# Side-chain changes in an antibody Fv designed against Gp62

Target, Gp62 (possibly a single domain of it): MSQFPERLKYLRKENLLTQKEIANLLNIQRVTYSHYETGRSQPSIDTLILLSNIFDCSIDYLVGISDNKKKV

Starting Fv: VH: QVQLVQSGAEVKKPGASVKVSCKASGYSFRRHMLTWVRQAPGQGLEWMGWISPRFGMTNYAQRLQGRVTMTTDTSTSTAYMELRSLRSDDTAVYYCARAGPYAKDDDYDVEQPWGQGTLVTVSS VL: DIQMTQSPSSLSASVGDRVTITCRASQSVYDDLNWYQQKPGKAPKLLISAASFLQSGVPSRFSGSGSGTDFTLTISSLQPDDFATYYCQQEVGSTTTFGQGTKLEIK

Predicted starting complex, target first:
Amino acid sequence: MSQFPERLKYLRKENLLTQKEIANLLNIQRVTYSHYETGRSQPSIDTLILLSNIFDCSIDYLVGISDNKKKV
Amino acid sequence: QVQLVQSGAEVKKPGASVKVSCKASGYSFRRHMLTWVRQAPGQGLEWMGWISPRFGMTNYAQRLQGRVTMTTDTSTSTAYMELRSLRSDDTAVYYCARAGPYAKDDDYDVEQPWGQGTLVTVSS
Amino acid sequence: DIQMTQSPSSLSASVGDRVTITCRASQSVYDDLNWYQQKPGKAPKLLISAASFLQSGVPSRFSGSGSGTDFTLTISSLQPDDFATYYCQQEVGSTTTFGQGTKLEIK
Repeated sequence: MSQFPERLKYLRKENLLTQKEIANLLNIQRVTYSHYETGRSQPSIDTLILLSNIFDCSIDYLVGISDNKKKV
Repeated sequence: QVQLVQSGAEVKKPGASVKVSCKASGYSFRRHMLTWVRQAPGQGLEWMGWISPRFGMTNYAQRLQGRVTMTTDTSTSTAYMELRSLRSDDTAVYYCARAGPYAKDDDYDVEQPWGQGTLVTVSS
Repeated sequence: DIQMTQSPSSLSASVGDRVTITCRASQSVYDDLNWYQQKPGKAPKLLISAASFLQSGVPSRFSGSGSGTDFTLTISSLQPDDFATYYCQQEVGSTTTFGQGTKLEIK
């Protein structure tokens, strides 16, 4: 199981964003976003790129392959 | 305390434009989206759109698309709503509000203040 | 757009009455529905978010219920301060709409 749901929620809270705010930034419904945080569904590659930009972190960090946040 | 203070009432002729300001204080302006809502005399609330100051993103009600522009100036913690090509049915009180009442599952609790409203009257 | 229809448009009630206002969405809004109170000359005040989450400082006689398309705001024992106009609002997607309002008047 990937660490993505846990890291996503951590990053959102660290950035002081509500689920509704980040869903608006992704142009999706809040419920769709909520399922990413519970692990019920996975985002598209394009959505991962947007998330990497919103949080200013590497995709490797976001999906849990690395503990290094630094974006390349 | 969290406050949204709007610019004063305006009287405009049809075809003109109006720009209403909304100055925020008491919170991190950049972190929170702002919503604009208007209310014609004796009528209900009409959502106009929202703006994210941090990300520079906007979304407008379809009926206003092409006539409305929302902007922010983070250095002064001020949001602006401009409505162009005014018609008499644009006469309303215009409100700004901090967007985003949180969902039940969201741990971040955010007050939702509203500005005091700005009356815009459009008459010939 | 998702249409929000409130019922009734207005009602008269006495202090102490139990009051129920409904809001129906033209398609599912899940639980992304808010209730507002507005008094004449004042900005709206958020009462309930996420269908049932009571906001800080709002009296416990206010409650909200429902999910999907049908929602209810209930005032268990009406007080003089509760005479106002009430609006529901959906926030499902990137756009939002309000119901047309329900005016609650003294009988």

The site spans helical residues R12, K13, N15, Q19 to E21, N24, L25, R30, V31 and I54, together with loop residues L16 to T18 and N27 to Q29. All structures and outcomes here come from prediction, not measurement, and real binding may differ.

Binder residues are marked HC (heavy chain) or LC (light chain) and numbered sequentially along each chain; unmarked residues belong to the target. Each design is compared with its parent, the most favorable design up to that point.

## The heavy-chain loops

HC F55K, in CDR-H2, weakens the modelled interaction. The phenylalanine lies against L25 and I54, whereas the lysine leaves both and hydrogen-bonds to the backbone of N53. HC M33 also loses L25. New contacts from HC R31 to N15 and HC H32 to E21 apparently cannot repay the loss of hydrophobic cover.

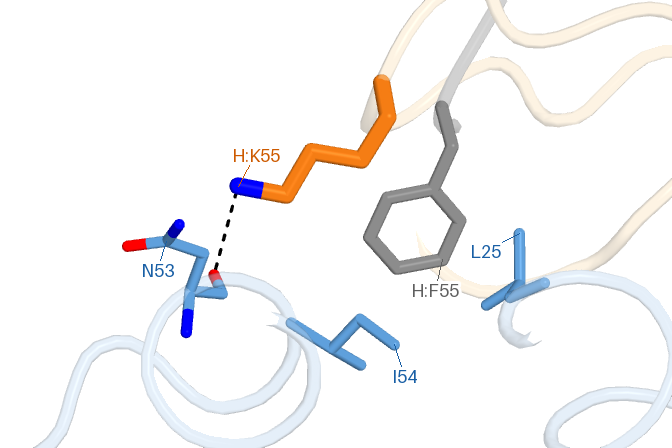
HC F55K near L25, N53 and I54, with the old side chain gray, the new one orange and target residues blue. In every panel, a dashed line is a polar contact in that particular model; the text follows the consensus of the predictions, so the two can differ.

With HC R31Y, in CDR-H1, the modelled interaction is essentially unchanged. The arginine rests on L16, while the tyrosine only grazes E21, and HC R54 gains a hydrogen bond to the N15 backbone. The L16 contact seems dispensable, or else is offset by that bond.

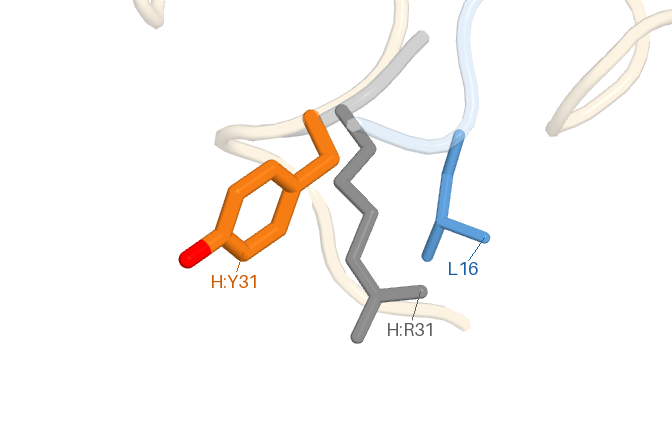
HC R31Y beside L16.

HC D106E, in CDR-H3, also makes little difference to the modelled interaction. The longer acid keeps the salt bridge with R12 and trades contact with T18 for a hydrogen bond to the Q19 backbone. Charge probably matters more than length here. The starting sequence remains the parent.

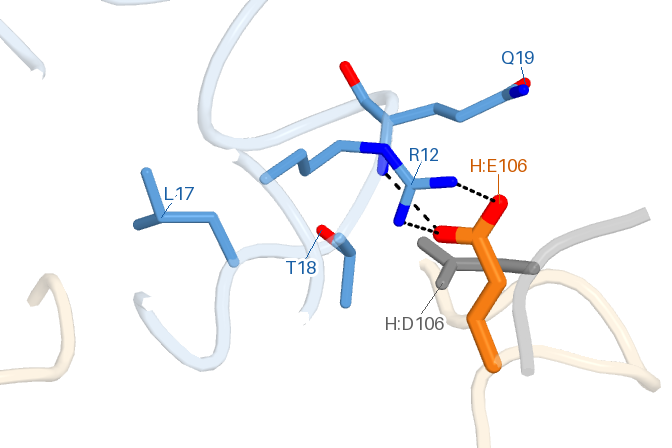
HC D106E with R12, L17, T18 and Q19.

The modelled interaction gets stronger with HC M33F, in CDR-H1. Both side chains touch E21, N24 and L25, but a broad, rigid ring may fill this helical surface better than a flexible methionine. HC Y102 also comes against R30. This design becomes the parent.

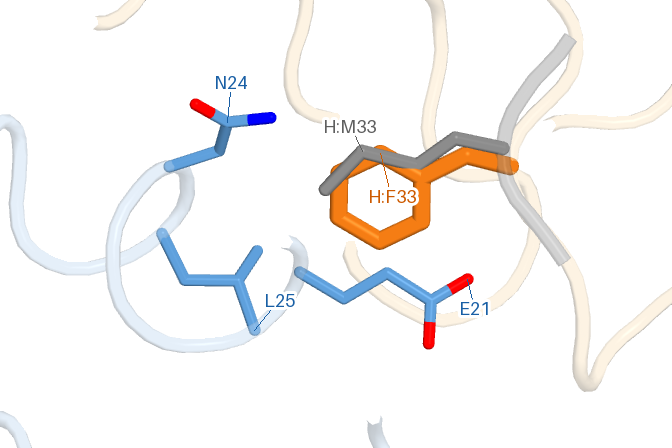
HC M33F facing E21, N24 and L25.

HC W50N + HC Y108M gives a weaker modelled interaction. In CDR-H2, the tryptophan covers N24, which the small asparagine scarcely reaches, although HC M57 now touches it. In CDR-H3, the methionine extends the tyrosine's L16 contact to L17 and T18, while HC Y102 loses R30. Removing the large indole is a plausible cause, but neither change is tested alone.

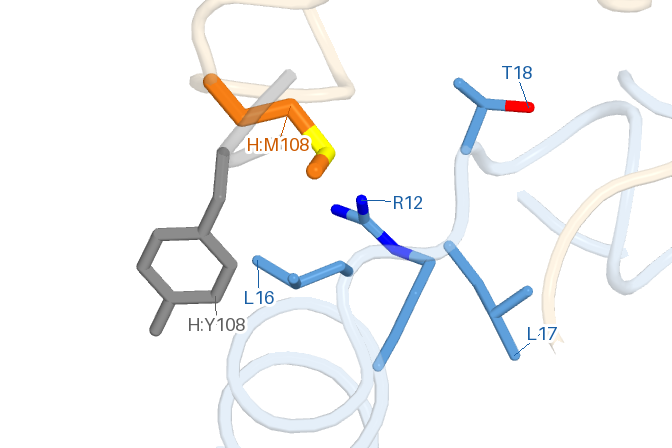
HC Y108M with R12, L16, L17 and T18, the old binder laid onto the new pose.

## The light chain around K20 and R30

LC G93T, in CDR-L3, leaves the modelled interaction about level. This position hydrogen-bonds to K20 through its backbone, which threonine does just as glycine does. HC F55 gains contact with L17, without evident benefit, and the glycine stays.

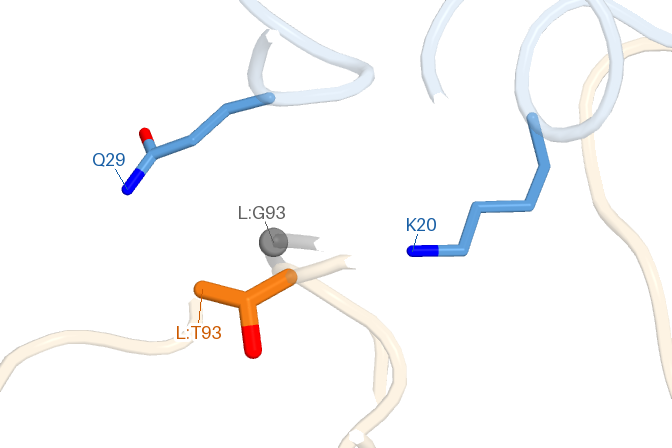
LC G93T near K20 and Q29.

LC E91D + LC V92A, in the same loop, strengthens the modelled interaction. The aspartate keeps the backbone hydrogen bond to K20 and also nestles against that lysine. The valine only skims K20, Q29 and R30, whereas the alanine makes a backbone-to-backbone hydrogen bond with R30. Elsewhere, HC F55 gains L17 and HC Y102 loses R30. Shorter side chains may let the loop settle closer, though the credit cannot be divided. Both changes are carried forward.

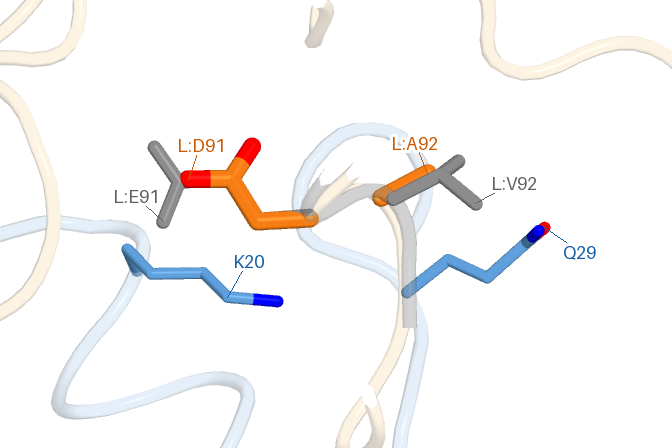
LC E91D + LC V92A with K20 and Q29.

The modelled interaction gets weaker with LC D32S, in CDR-L1. The aspartate lies against R30 and forms a salt bridge with it; serine, short and neutral, holds no lasting contact with the target. No other contact changes, which points to the lost charge pairing.

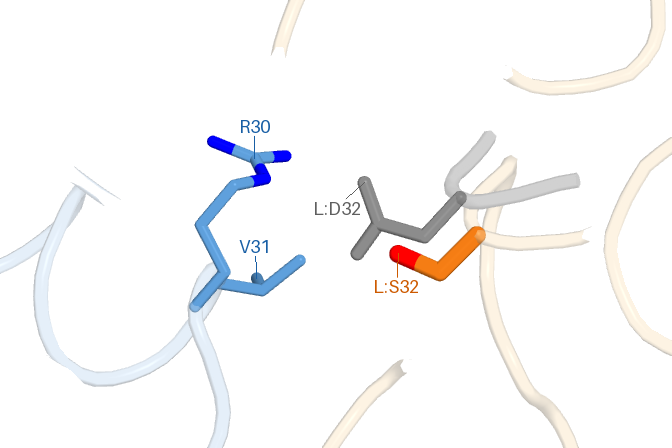
LC D32S beside R30 and V31.

LC Y30W, also in CDR-L1, has no appreciable effect on the modelled interaction. Either ring leans on V31, a small hydrophobic side chain that may offer little extra surface to a larger indole. In the heavy chain, HC D107 gains contact with K13 and HC D106 loses contact with Q19. The parent is retained.

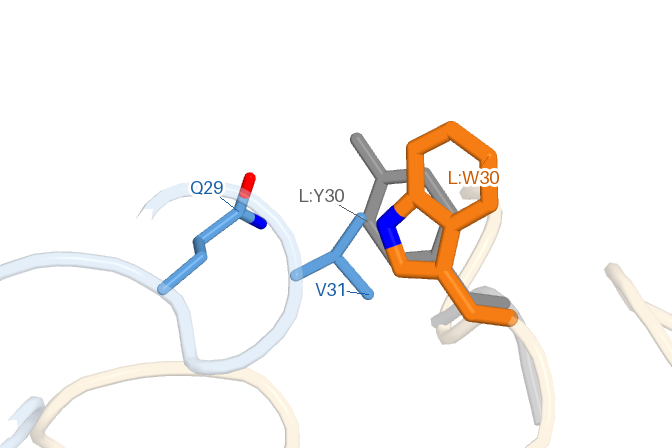
LC Y30W with Q29 and V31.

## Contacts from N24 to V31

For HC F33L + HC A103G, the modelled interaction is weaker. Leucine still touches E21, N24 and L25 and adds a backbone hydrogen bond to E21. In CDR-H3, glycine gives up the alanine's contact with R30. The HC R54 hydrogen bond to N15 and the HC D106 contact with Q19 also disappear. Either the missing ring or a more flexible CDR-H3 could be responsible.

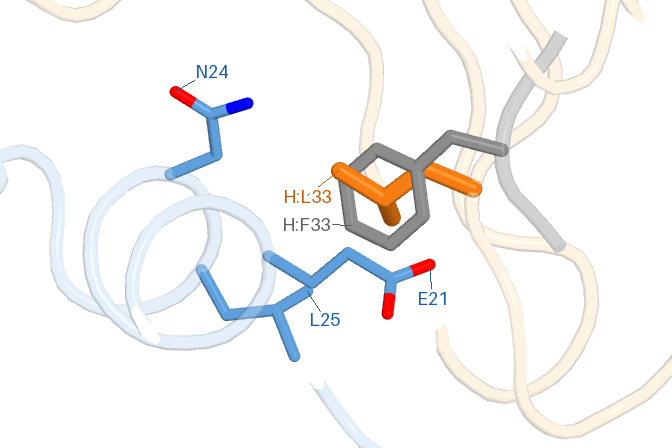
HC F33L facing E21, N24 and L25.

HC F33Y + LC G93F makes the modelled interaction far weaker. The Fv can no longer be placed reliably on the target, so no new contacts can be read. The added hydroxyl might crowd the surface at E21, N24 and L25, or a phenyl ring might not fit where the glycine approaches K20. The pair does not distinguish these possibilities.

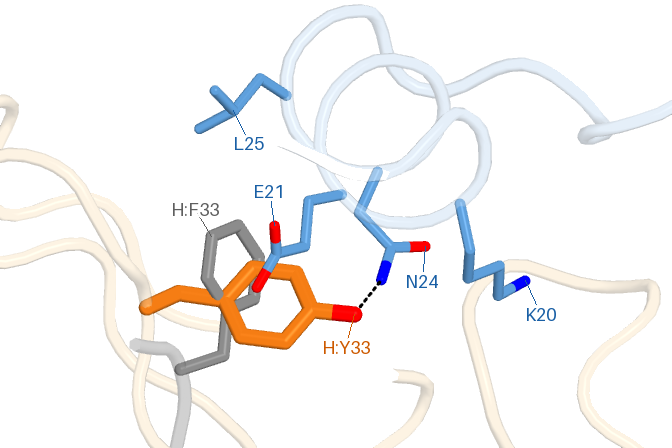
HC F33Y with K20, E21, N24 and L25.

LC Y30F holds the modelled interaction roughly steady. Phenylalanine keeps V31 and adds Q29, while HC D106 loses its contact and hydrogen bond with Q19. Together with the tryptophan design, this suggests that several aromatic rings serve equally and the hydroxyl is unnecessary.

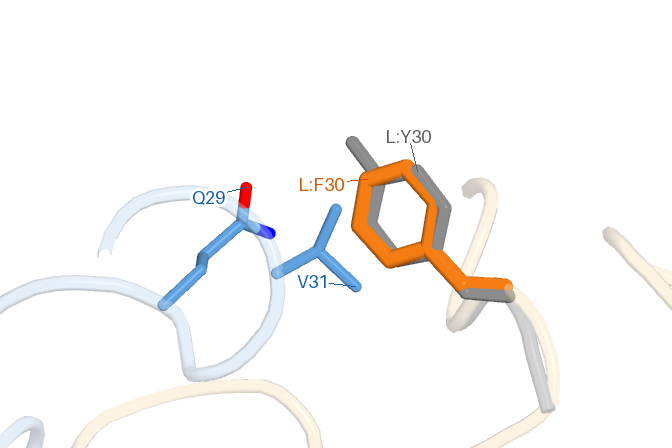
LC Y30F beside Q29 and V31.

HC S52T, in CDR-H2, yields a weaker modelled interaction. Serine and threonine both make only glancing contact with L25; HC R54 gains contact with N15 and HC D106 loses T18. These shifts do not clearly explain the result, although a branched side chain could disturb the loop that carries HC F55.

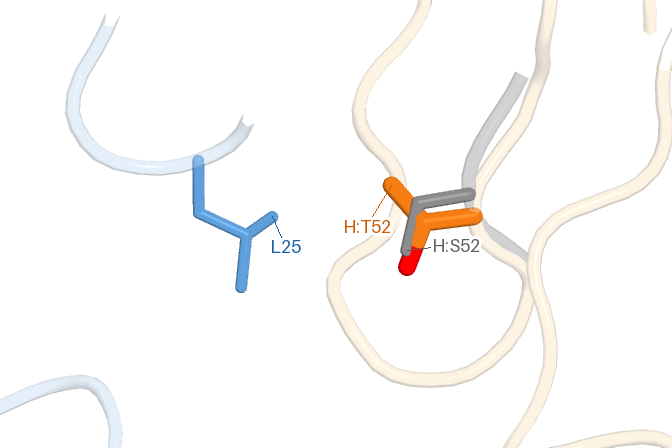
HC S52T near L25.

The modelled interaction gets much weaker with HC F55L. In this parent the phenylalanine spans L17, L25 and I54, but leucine reaches only L25. LC S94 gains contact with N27, and HC D106 loses Q19. Since lysine also fares poorly here, the position seems to need the ring's reach and flat face, beyond hydrophobicity alone.

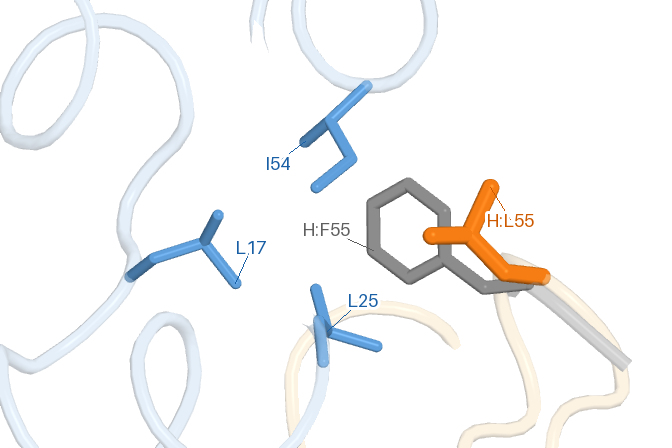
HC F55L with L17, L25 and I54.

## The CDR3 loops near N27 and Q19

LC S94I, in CDR-L3, leaves the modelled interaction much as it is. The serine's hydrogen bond to N27 gives way to isoleucine contacts with N27 and I28. The LC A92 backbone bond to R30 is lost, as are the HC D106 contacts with Q19. The new nonpolar contact may balance these losses, and serine is retained.

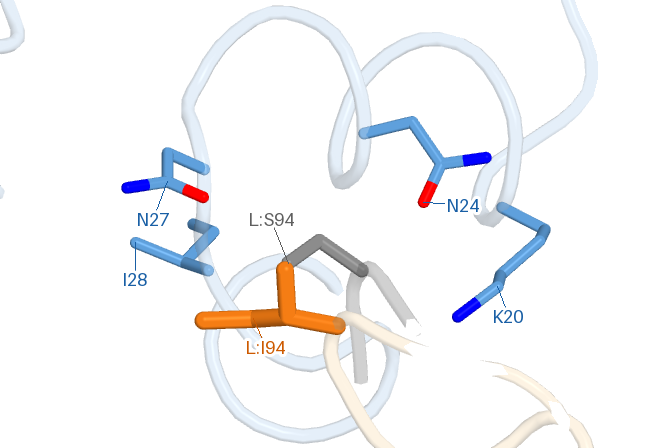
LC S94I with K20, N24, N27 and I28.

HC D107L, in CDR-H3, makes the modelled interaction stronger. The parent's aspartate hardly reaches K13, whereas the leucine lies against Q19 and forms backbone-to-backbone hydrogen bonds with Q19 and K20. The loop's other contacts reorganize: HC P101 meets T18, HC D109 hydrogen-bonds to T18, and HC Y108 meets R30, while HC D106 gives up its earlier contacts with T18 and Q19. Replacing a poorly engaged charge probably lets the loop pair with the target's main chain. This design is the new parent.

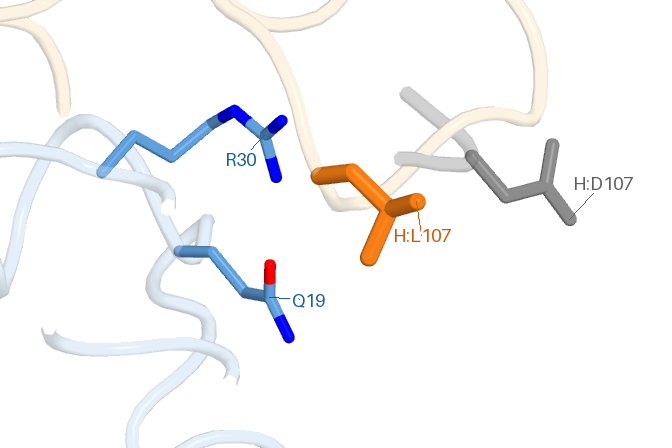
HC D107L with Q19 and R30, the old binder laid onto the new pose.

With LC S94F, the modelled interaction weakens sharply. Phenylalanine still touches N27 but cannot make the serine's hydrogen bond, and the LC A92 bond to R30 is lost. Isoleucine loses the same bonds without penalty, albeit in an earlier parent, so these losses are an incomplete explanation. The ring may be too bulky, and it lacks isoleucine's contact with I28.

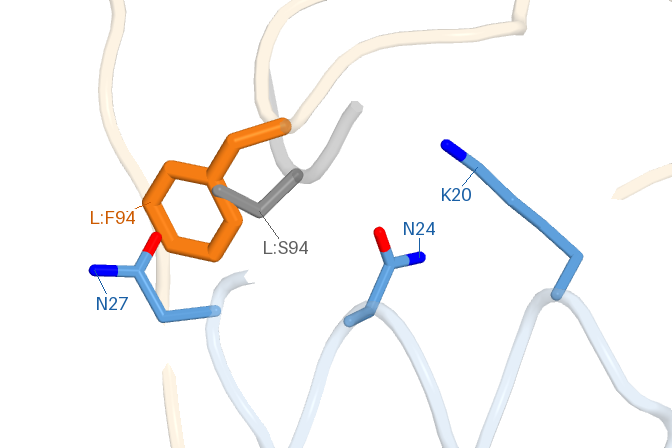
LC S94F with K20, N24 and N27.

HC L107Y produces a modelled interaction comparable to the parent's. Tyrosine preserves both the Q19 contact and the backbone bonds to Q19 and K20. The position thus appears to accept sizeable uncharged side chains of different shapes, and leucine is kept.

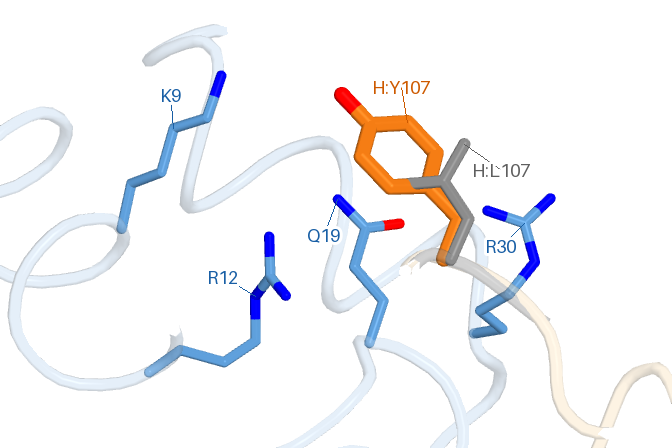
HC L107Y with K9, R12, Q19 and R30.

## The resulting interface

The best design overall is HC M33F + HC D107L + LC E91D + LC V92A. Its modelled interaction is far stronger than that of the starting Fv, and its interface is predicted with confidence.

Final Fv: VH: QVQLVQSGAEVKKPGASVKVSCKASGYSFRRHFLTWVRQAPGQGLEWMGWISPRFGMTNYAQRLQGRVTMTTDTSTSTAYMELRSLRSDDTAVYYCARAGPYAKDDLYDVEQPWGQGTLVTVSS VL: DIQMTQSPSSLSASVGDRVTITCRASQSVYDDLNWYQQKPGKAPKLLISAASFLQSGVPSRFSGSGSGTDFTLTISSLQPDDFATYYCQQDAGSTTTFGQGTKLEIK

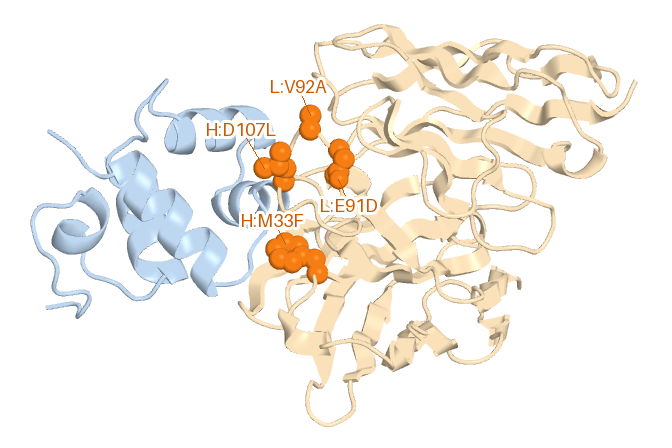
The final complex, with the target pale blue, the binder pale orange and side chains that differ from the start as orange spheres.

The predictions favor aromatic cover around L25: phenylalanine at HC 33 against E21, N24 and L25, and phenylalanine at HC 55 across L17, L25 and I54. HC W50 on N24 is probably worth keeping, although it is only changed as part of a pair.

They also favor acids facing the target's basic residues. LC D31 and LC D32 pair with R30, LC D91 with K20, and HC D106 with R12 and K13, though glutamate serves equally at HC 106 in the starting Fv. Main-chain pairing completes the interface, with leucine or tyrosine at HC 107 beside Q19 and K20, and the compact combination of LC D91 and LC A92 beside K20 and R30. LC 30 accepts any of the aromatic rings tried against V31.

The models disfavor lysine or leucine at HC 55, threonine at HC 52, serine in place of the acid at LC 32, and phenylalanine at LC 94. HC W50N + HC Y108M, HC F33L + HC A103G and especially HC F33Y + LC G93F are also best avoided as combinations, with the share of each change unresolved.